# Reshaping a Nanobody Against a Streptomyces Anti-Sigma Factor Antagonist

A phenylalanine in a loop stood out as the only aromatic residue in this binding site, most of which lay on helices. The target was an anti-sigma factor antagonist from Streptomyces, and the binder was a nanobody. Every structure and every verdict on binding here was computed, and none was measured.

Target sequence: MDGEMAVRQEHGALVVAATGPLDIDNVAPLGETLQKAAEDGVARVVVDLSAVTFADSSTVNVLIQAHDALGPALRLAAPSAVLARLFTLTGLDTVLPLYESVAEALDAEPPAPLGAEDGEREG

Starting nanobody: QLQLVESGGGLVQAGGSLRLSCTASGSADLMGWFRQGPGKEREFVAVILIETGNTYYVDSVKGRFTISRDNAKNTLYLQMNSLKSEDTAVYYCAAVVIVDYKLPDYWGKGTRVTVSS

Here is the predicted structure of the unmutated complex.
């Protein structure tokens, strides 16, 4: 059951829940799910970390790559104390929005990106 | 026990450059730089994932700072260009060793960078 992942929709958002310790041998499905959500243009993606007991640099890499693909759509919720420490030590908490619960992550309104009005984009 | 020793800090004028070094006594899974400015909390600056070489930076230093590692010397670097007064801080080298689902972390004593206007 370790590394098991569940996907559900809740309040118009995609919630991706992972379970157990994550490492290089089992993190790929999480990365693939987040990339698929980016390709599908999903506006809110919440990664539920409440059942994740451990993670290493492979998980950090997957989450950073997912942020590159999803931008402000990606939110991380309910990290354990161990994961919260990993995010602090790697600076991930300064790069990705972290929430104490899935409910908070679902309710949060991201600010509109500068320059994104009416579909205009620079660069 | 992993030991980290920073060097290379100093006084520099805004717009100038400095290169920080951190020599590690052994291997780590992640290494990075943090800084603590006057009256502020310690904050993340940059990290390198040792196995992949991938790097990540806080937004305020992107394009100006480059983290790198010399595998032969077991030394971590931070090249700081286009320095600003807000970069004034004590810079700490940090490392994480991943062992048995635990994340022991190790810190240097810091090196001081002062950027004058």

Numbering runs sequentially along each chain, without an antibody scheme. In the starting model, the nanobody's third binding loop, CDR3, lay against that phenylalanine, target Phe54. Its second loop, CDR2, reached target Asn61, while its framework covered target Leu89 and Thr90.

## Round 1: Asp105Ile

Binder Asp105, late in CDR3, only grazed target Leu89. With Asp105Ile, predicted binding came out weaker than for the starting sequence, which remained the working design. The variant could not be placed confidently on the target. Isoleucine might seem a natural neighbour for leucine, and the aspartate's faint contact did not explain the loss.

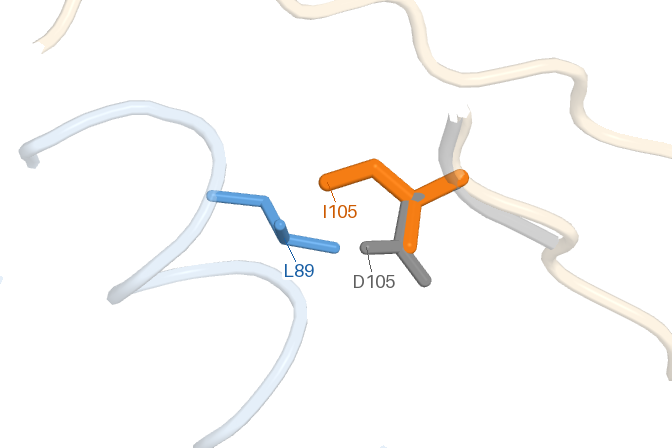
Asp105Ile is laid onto the earlier design's pose near target Leu89, with the old side chain gray, the new one orange and the target blue. These views use one predicted model apiece and draw its polar contacts as dashes; the description keeps to bonds found in a majority of the models.

## Round 2: Tyr101Leu

Binder Tyr101, in the middle of CDR3, rested against target Pro21 and Phe54. Tyr101Leu made for a worse predicted binder and was dropped. No reliable pose emerged. Flat rings pack well against both proline and phenylalanine, so leucine probably lacked the right shape despite being hydrophobic.

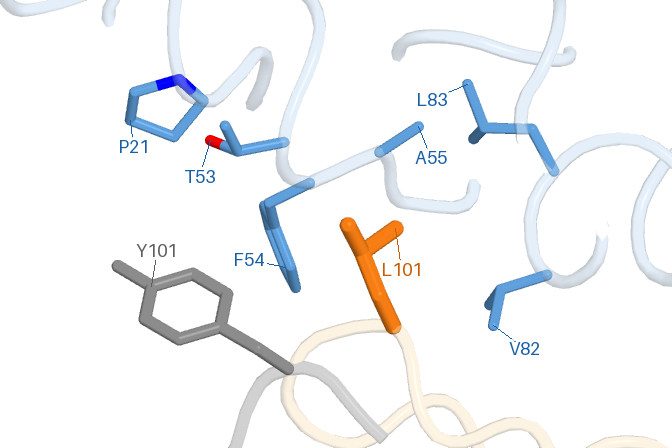
Tyr101Leu is shown with target residues including Pro21, Phe54 and Val82.

## Round 3: Asp105Thr

Threonine, small and polar, replaced the binder aspartate that brushed target Leu89. Asp105Thr weakened modelled binding, so the aspartate stayed. The binding geometry was again uncertain. Both replacements here removed a negative charge and added a branch close to the backbone, and either change could have been responsible.

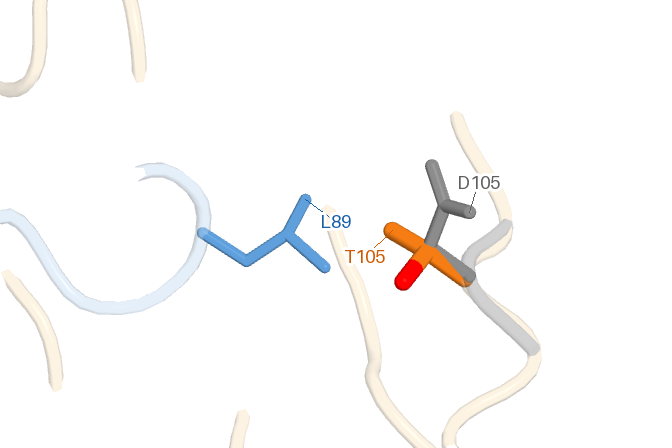
Asp105Thr is overlaid on the earlier design's pose beside target Leu89.

## Round 4: Leu103Pro

Binder Leu103 in CDR3 sat against a hydrophobic cluster of target Phe54, Val82 and Leu86. Per the model, binding after Leu103Pro moved downward relative to the working design, which kept its leucine. The variant had no dependable pose. Proline reaches less far and restricts the backbone, so it may have both uncovered the cluster and distorted the loop.

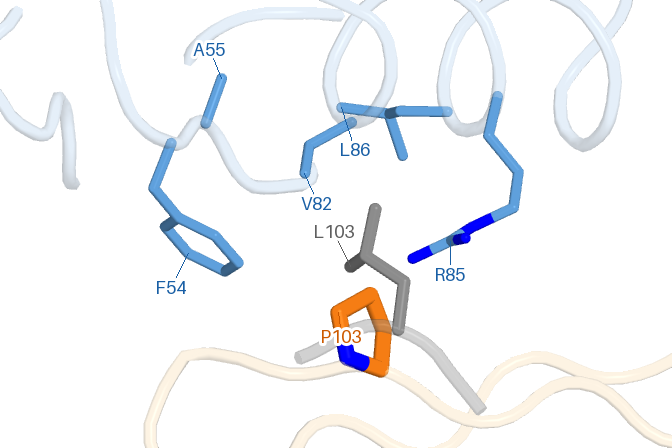
Leu103Pro is superimposed on the earlier design's pose near target Phe54, Val82, Arg85 and Leu86.

## Round 5: Ile98Val

Binder Ile98, earlier in CDR3, touched target Phe54 and Asp56. On the prediction, I'd call Ile98Val roughly neutral for binding, and it was not carried forward. Valine, one carbon smaller, still met Phe54 but no longer reached Asp56, suggesting that the latter contact contributed little.

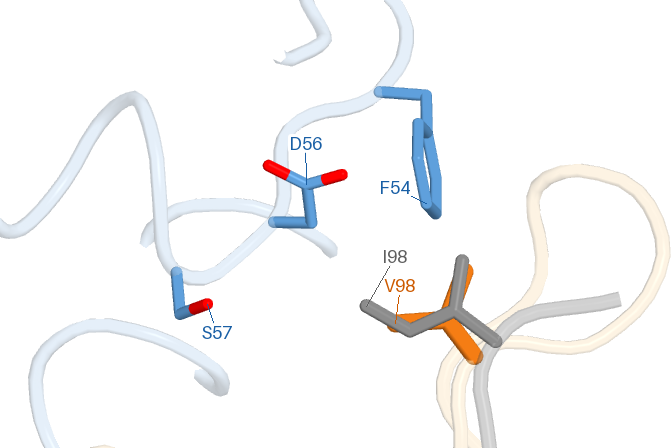
Ile98Val is shown with target Phe54, Asp56 and Ser57.

## Round 6: Lys102Leu

Binder Lys102 in CDR3 made only glancing contact with target Phe54. With Lys102Leu, computed binding came out weaker than for the working design, and lysine was retained. No trustworthy complex was obtained, and the contacts left the result unexplained. Perhaps this position was better suited to a charged side chain facing water.

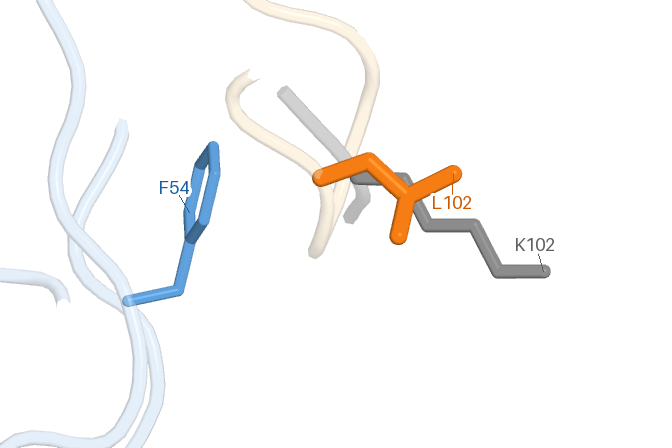
Lys102Leu appears beside target Phe54.

## Round 7: Val47Ile

Binder Val47, on the strand leading into CDR2, pressed against target Thr90. Val47Ile made for a worse binder in the model and was set aside. The variant's position on the target was uncertain. Since isoleucine adds just one carbon, a plausible reading was that this spot had no room to spare.

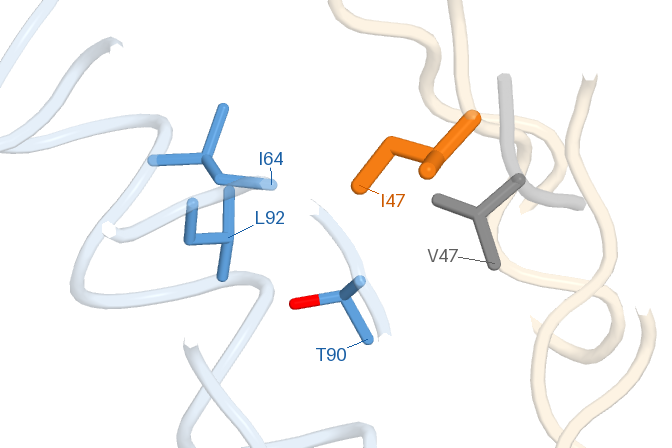
Val47Ile is shown with target Ile64, Thr90 and Leu92.

## Round 8: Thr52Phe

Binder Thr52 in CDR2 had no lasting contact with the target. Thr52Phe strengthened predicted binding and entered the working design. The new ring lay against target Ile24 and the helical residues Ser57, Ser58 and Asn61. It probably bridged a gap that threonine was too short to cross, covering more surface without giving up an existing contact.

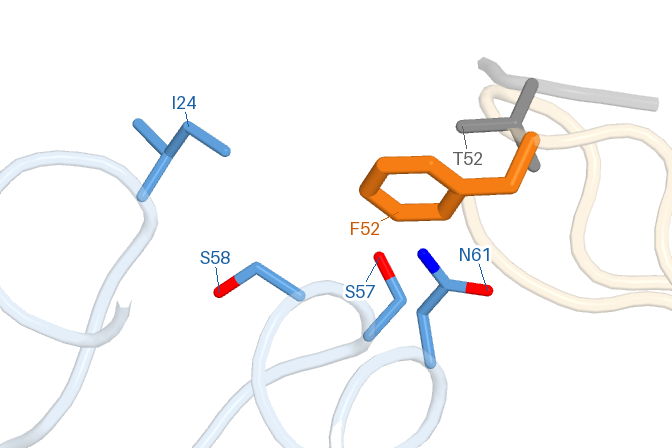
Thr52Phe is shown with target Ile24, Ser57, Ser58 and Asn61.

## Round 9: Asn54Thr

Binder Asn54, also in CDR2, formed a hydrogen bond with target Asn61. Per the model, binding after Asn54Thr moved sharply upward, and the replacement joined Phe52 in the working design.

Threonine bonded to the same partner, while binder Tyr56 gained contact with target Val60. These modest changes did not fully explain so large a gain. The shorter, less flexible threonine may have held the bond at a lower cost in mobility and let its neighbours settle against the helix.

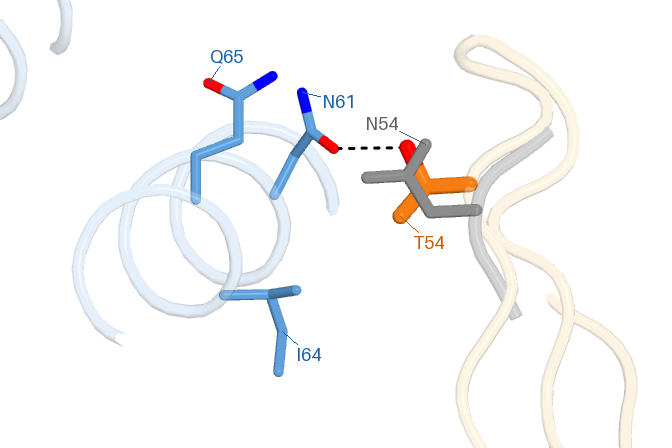
Asn54Thr appears with target Asn61, Ile64 and Gln65.

## Round 10: Leu30Ala

Binder Leu30, in the first binding loop, CDR1, now touched target Ser57 and Thr90. I'd call Leu30Ala a predicted winner for binding, and it was carried forward with Phe52 and Thr54.

Alanine scarcely reached Thr90. Elsewhere, binder Phe44 gained contact with target Thr94, and binder Tyr56 lost a hydrogen bond to target Thr90. Leucine's particular shape may have hindered the seating of the nanobody, since a side chain can touch the target without helping.

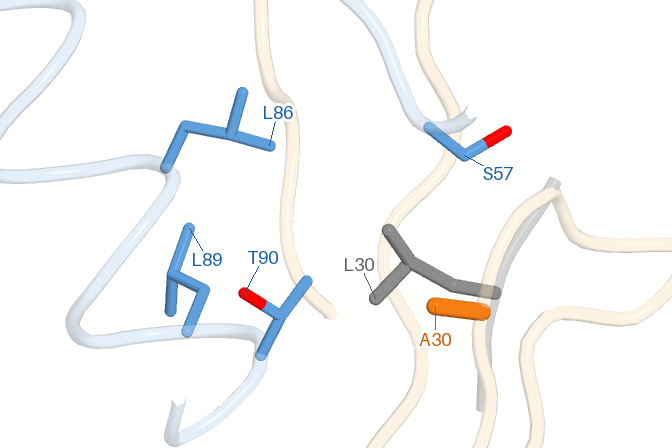
Leu30Ala is shown with target Ser57, Leu86, Leu89 and Thr90.

## Round 11: Tyr101Trp

Binder Tyr101 still rested on target Pro21 and Phe54. With Tyr101Trp, predicted binding came out about equal to that of the working design, so tyrosine stayed.

Tryptophan left Pro21, hydrogen-bonded to the backbone of target Thr53, and touched target Phe54, Ala55, Val82, Leu83 and Leu86. Binder Tyr56 and Ile98 picked up target Gly91 and Leu86 respectively, but binder Leu103 lost target Phe54. The larger ring apparently traded old contacts for new ones of similar worth.

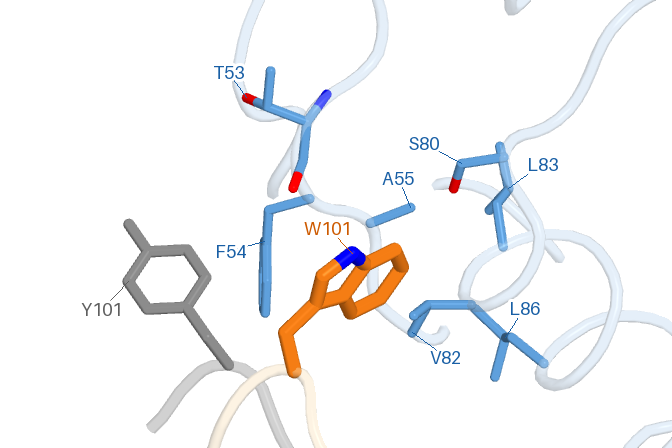
Tyr101Trp is shown among target residues including Thr53, Phe54, Val82 and Leu86.

## Round 12: Leu103Tyr

Binder Leu103 now contacted target Phe54, Val82, Arg85 and Leu86, and its backbone hydrogen-bonded to Arg85. Leu103Tyr made for an essentially unchanged binder in the prediction and was not kept. Tyrosine preserved the hydrophobic contacts and bonded to the backbone of target Ala55, but let go of Arg85. The gain and loss probably cancelled.

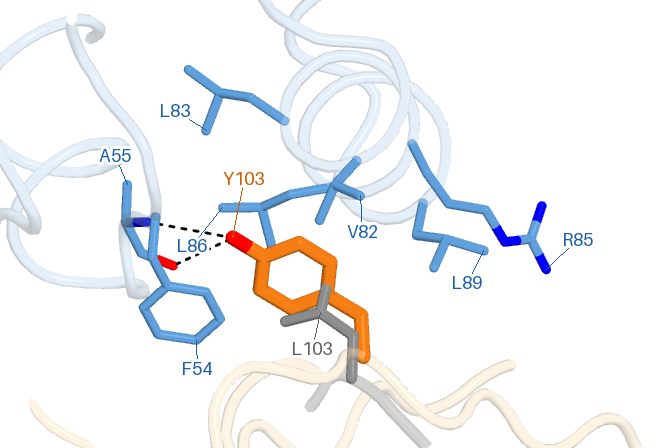
Leu103Tyr appears among target residues including Phe54, Ala55, Val82, Arg85 and Leu86.

## Round 13: Ile98Leu

Binder Ile98, still against target Phe54 and Asp56, was exchanged for its isomer. Ile98Leu left modelled binding about as it was, and isoleucine remained.

Leucine kept both partners, though binder Leu103 lost target Val82. Binder Asp29 formed hydrogen bonds to the side chain and backbone of target Ser57 but also approached target Asp56. Repulsion between those negative charges may have offset the new bonds.

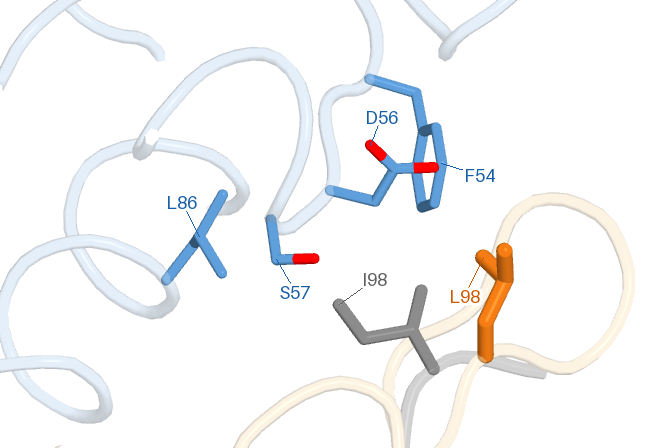
Ile98Leu is shown with target Phe54, Asp56, Ser57 and Leu86.

## Round 14: Ala30His

Binder Ala30 only skimmed target Thr90. Per the model, binding after Ala30His moved neither clearly up nor down, so alanine stayed.

Histidine made fuller contact with Thr90, and binder Asp29 again bonded to target Ser57 while nearing target Asp56. Binder Phe52 lost Ser57, and binder Leu103 lost target Val82. Because histidine was tolerated, bulk alone seemed unlikely to explain leucine's poorer showing here.

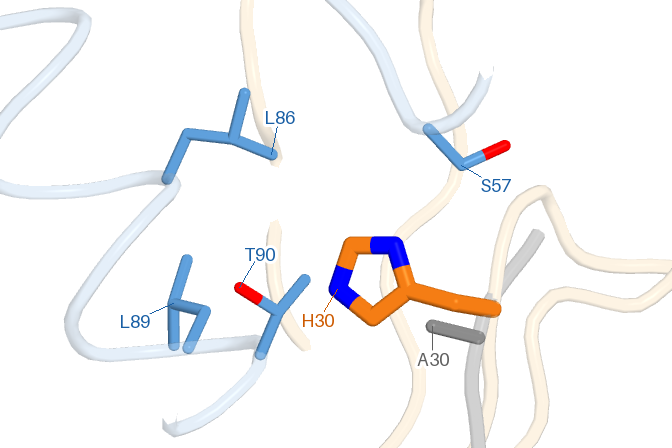
Ala30His appears with target Ser57, Leu86, Leu89 and Thr90.

## Round 15: Phe52Arg

Binder Phe52 covered target Ile24, Ser57, Ser58 and Asn61. I'd call Phe52Arg a heavy loser for predicted binding, and it was discarded. Arginine merely brushed Ile24 and Asn61. This uncharged patch offered no salt bridge partner, so the flexible, charged side chain probably favored water and left the surface uncovered.

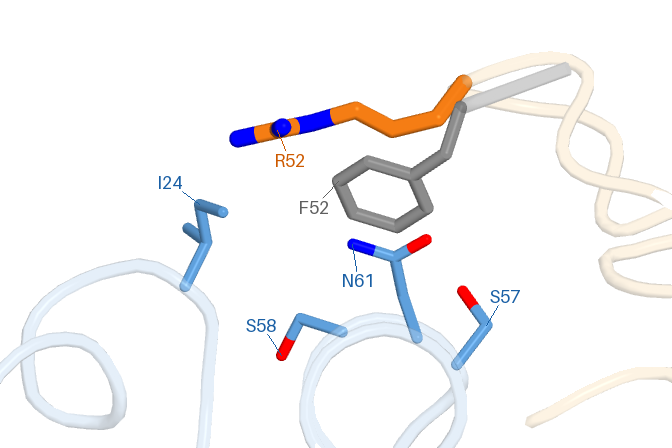
Phe52Arg is shown with target Ile24, Ser57, Ser58 and Asn61.

## Round 16: Phe52Tyr

This replacement added a hydroxyl to the binder ring lying on target Ile24, Ser57, Ser58 and Asn61. With Phe52Tyr, computed binding came out about level with the working design, which kept phenylalanine. Tyrosine touched the same residues, suggesting that the ring did the work and the hydroxyl added little.

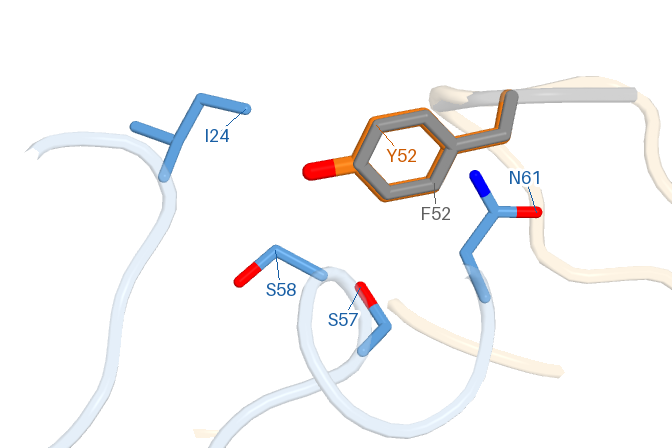
Phe52Tyr appears beside target Ile24, Ser57, Ser58 and Asn61.

## Round 17: Tyr101Phe

Here a hydroxyl was removed from binder Tyr101, which lay on target Pro21 and Phe54. Tyr101Phe made for a much unchanged predicted binder and was not adopted. Both contacts survived. With phenylalanine and tryptophan tolerated, and leucine unfavorable in the starting design, the likely requirement was an aromatic ring.

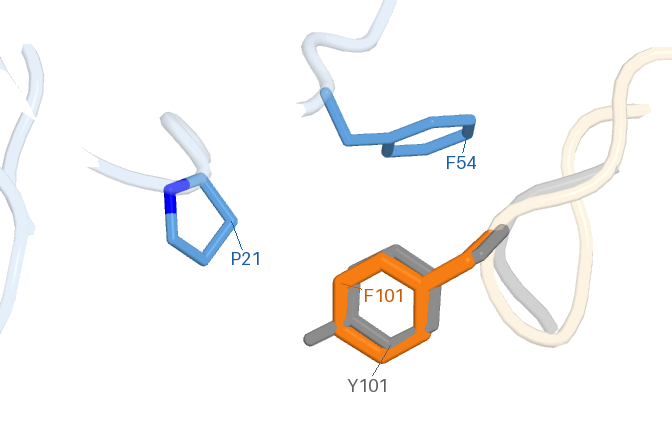
Tyr101Phe is shown with target Pro21 and Phe54.

## Round 18: Ile98Ala

Binder Ile98, in contact with target Phe54 and Asp56, was cut back to a methyl group. Ile98Ala left predicted binding roughly as it was, and the working design stood.

Alanine hardly reached either partner, while binder Asp29 once more bonded to target Ser57 close to the like-charged target Asp56. Either packing at position 98 mattered little or the neighbouring adjustment made up for its loss.

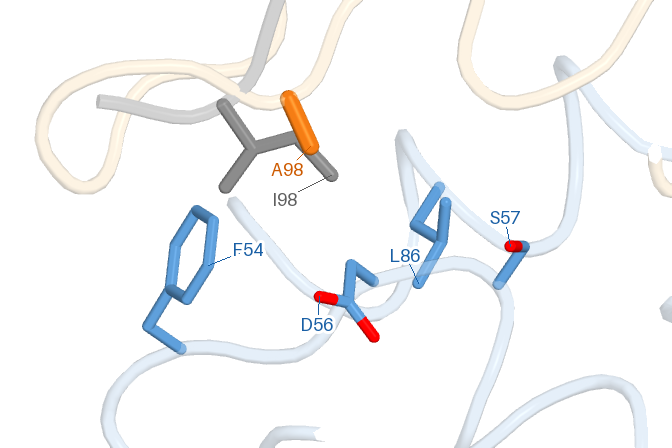
Ile98Ala appears with target Phe54, Asp56, Ser57 and Leu86.

## The resulting design

The best design overall carried Leu30Ala, Thr52Phe and Asn54Thr. It was predicted to bind far better than the start, with a confidently modelled interface.

Final nanobody: QLQLVESGGGLVQAGGSLRLSCTASGSADAMGWFRQGPGKEREFVAVILIEFGTTYYVDSVKGRFTISRDNAKNTLYLQMNSLKSEDTAVYYCAAVVIVDYKLPDYWGKGTRVTVSS

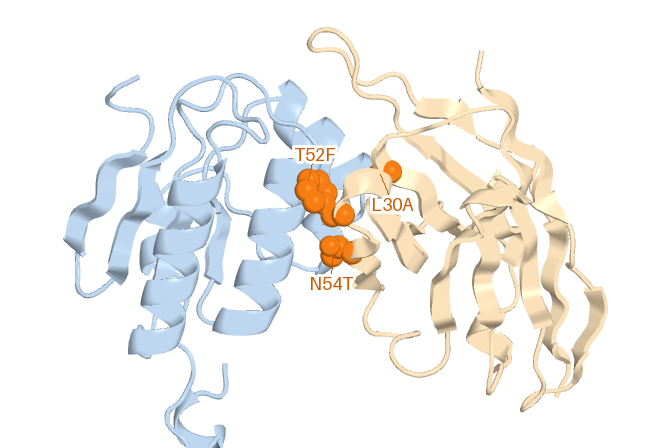
The whole final complex is shown with the target pale blue, the binder pale orange and the side chains that differ from the start as orange spheres.

## What this target wants from a binder

Around target Phe54, the predictions favored an aromatic ring at binder position 101 and a substantial, largely hydrophobic side chain, leucine or tyrosine, at 103. Position 98 accepted every aliphatic residue tried. Binder Lys102 and Asp105 were best left alone. In the final model, Asp105 formed a salt bridge with target Arg85, a possible reason for its value, although that pairing was not seen at the start.

Near target Asn61, the predictions favored phenylalanine or tyrosine at binder position 52 and threonine as the hydrogen-bonding partner at 54. At position 30, alanine was preferred to leucine, and histidine did about as well as alanine.

Binder Phe34, Phe44, Val47, Tyr56 and Val96 covered much of the target stretch from Leu89 to Val95, though only Val47 was varied. The predictions argued against enlarging that valine to isoleucine, and against proline at 103, leucine at 101 or 102, isoleucine or threonine at 105, and especially arginine at 52.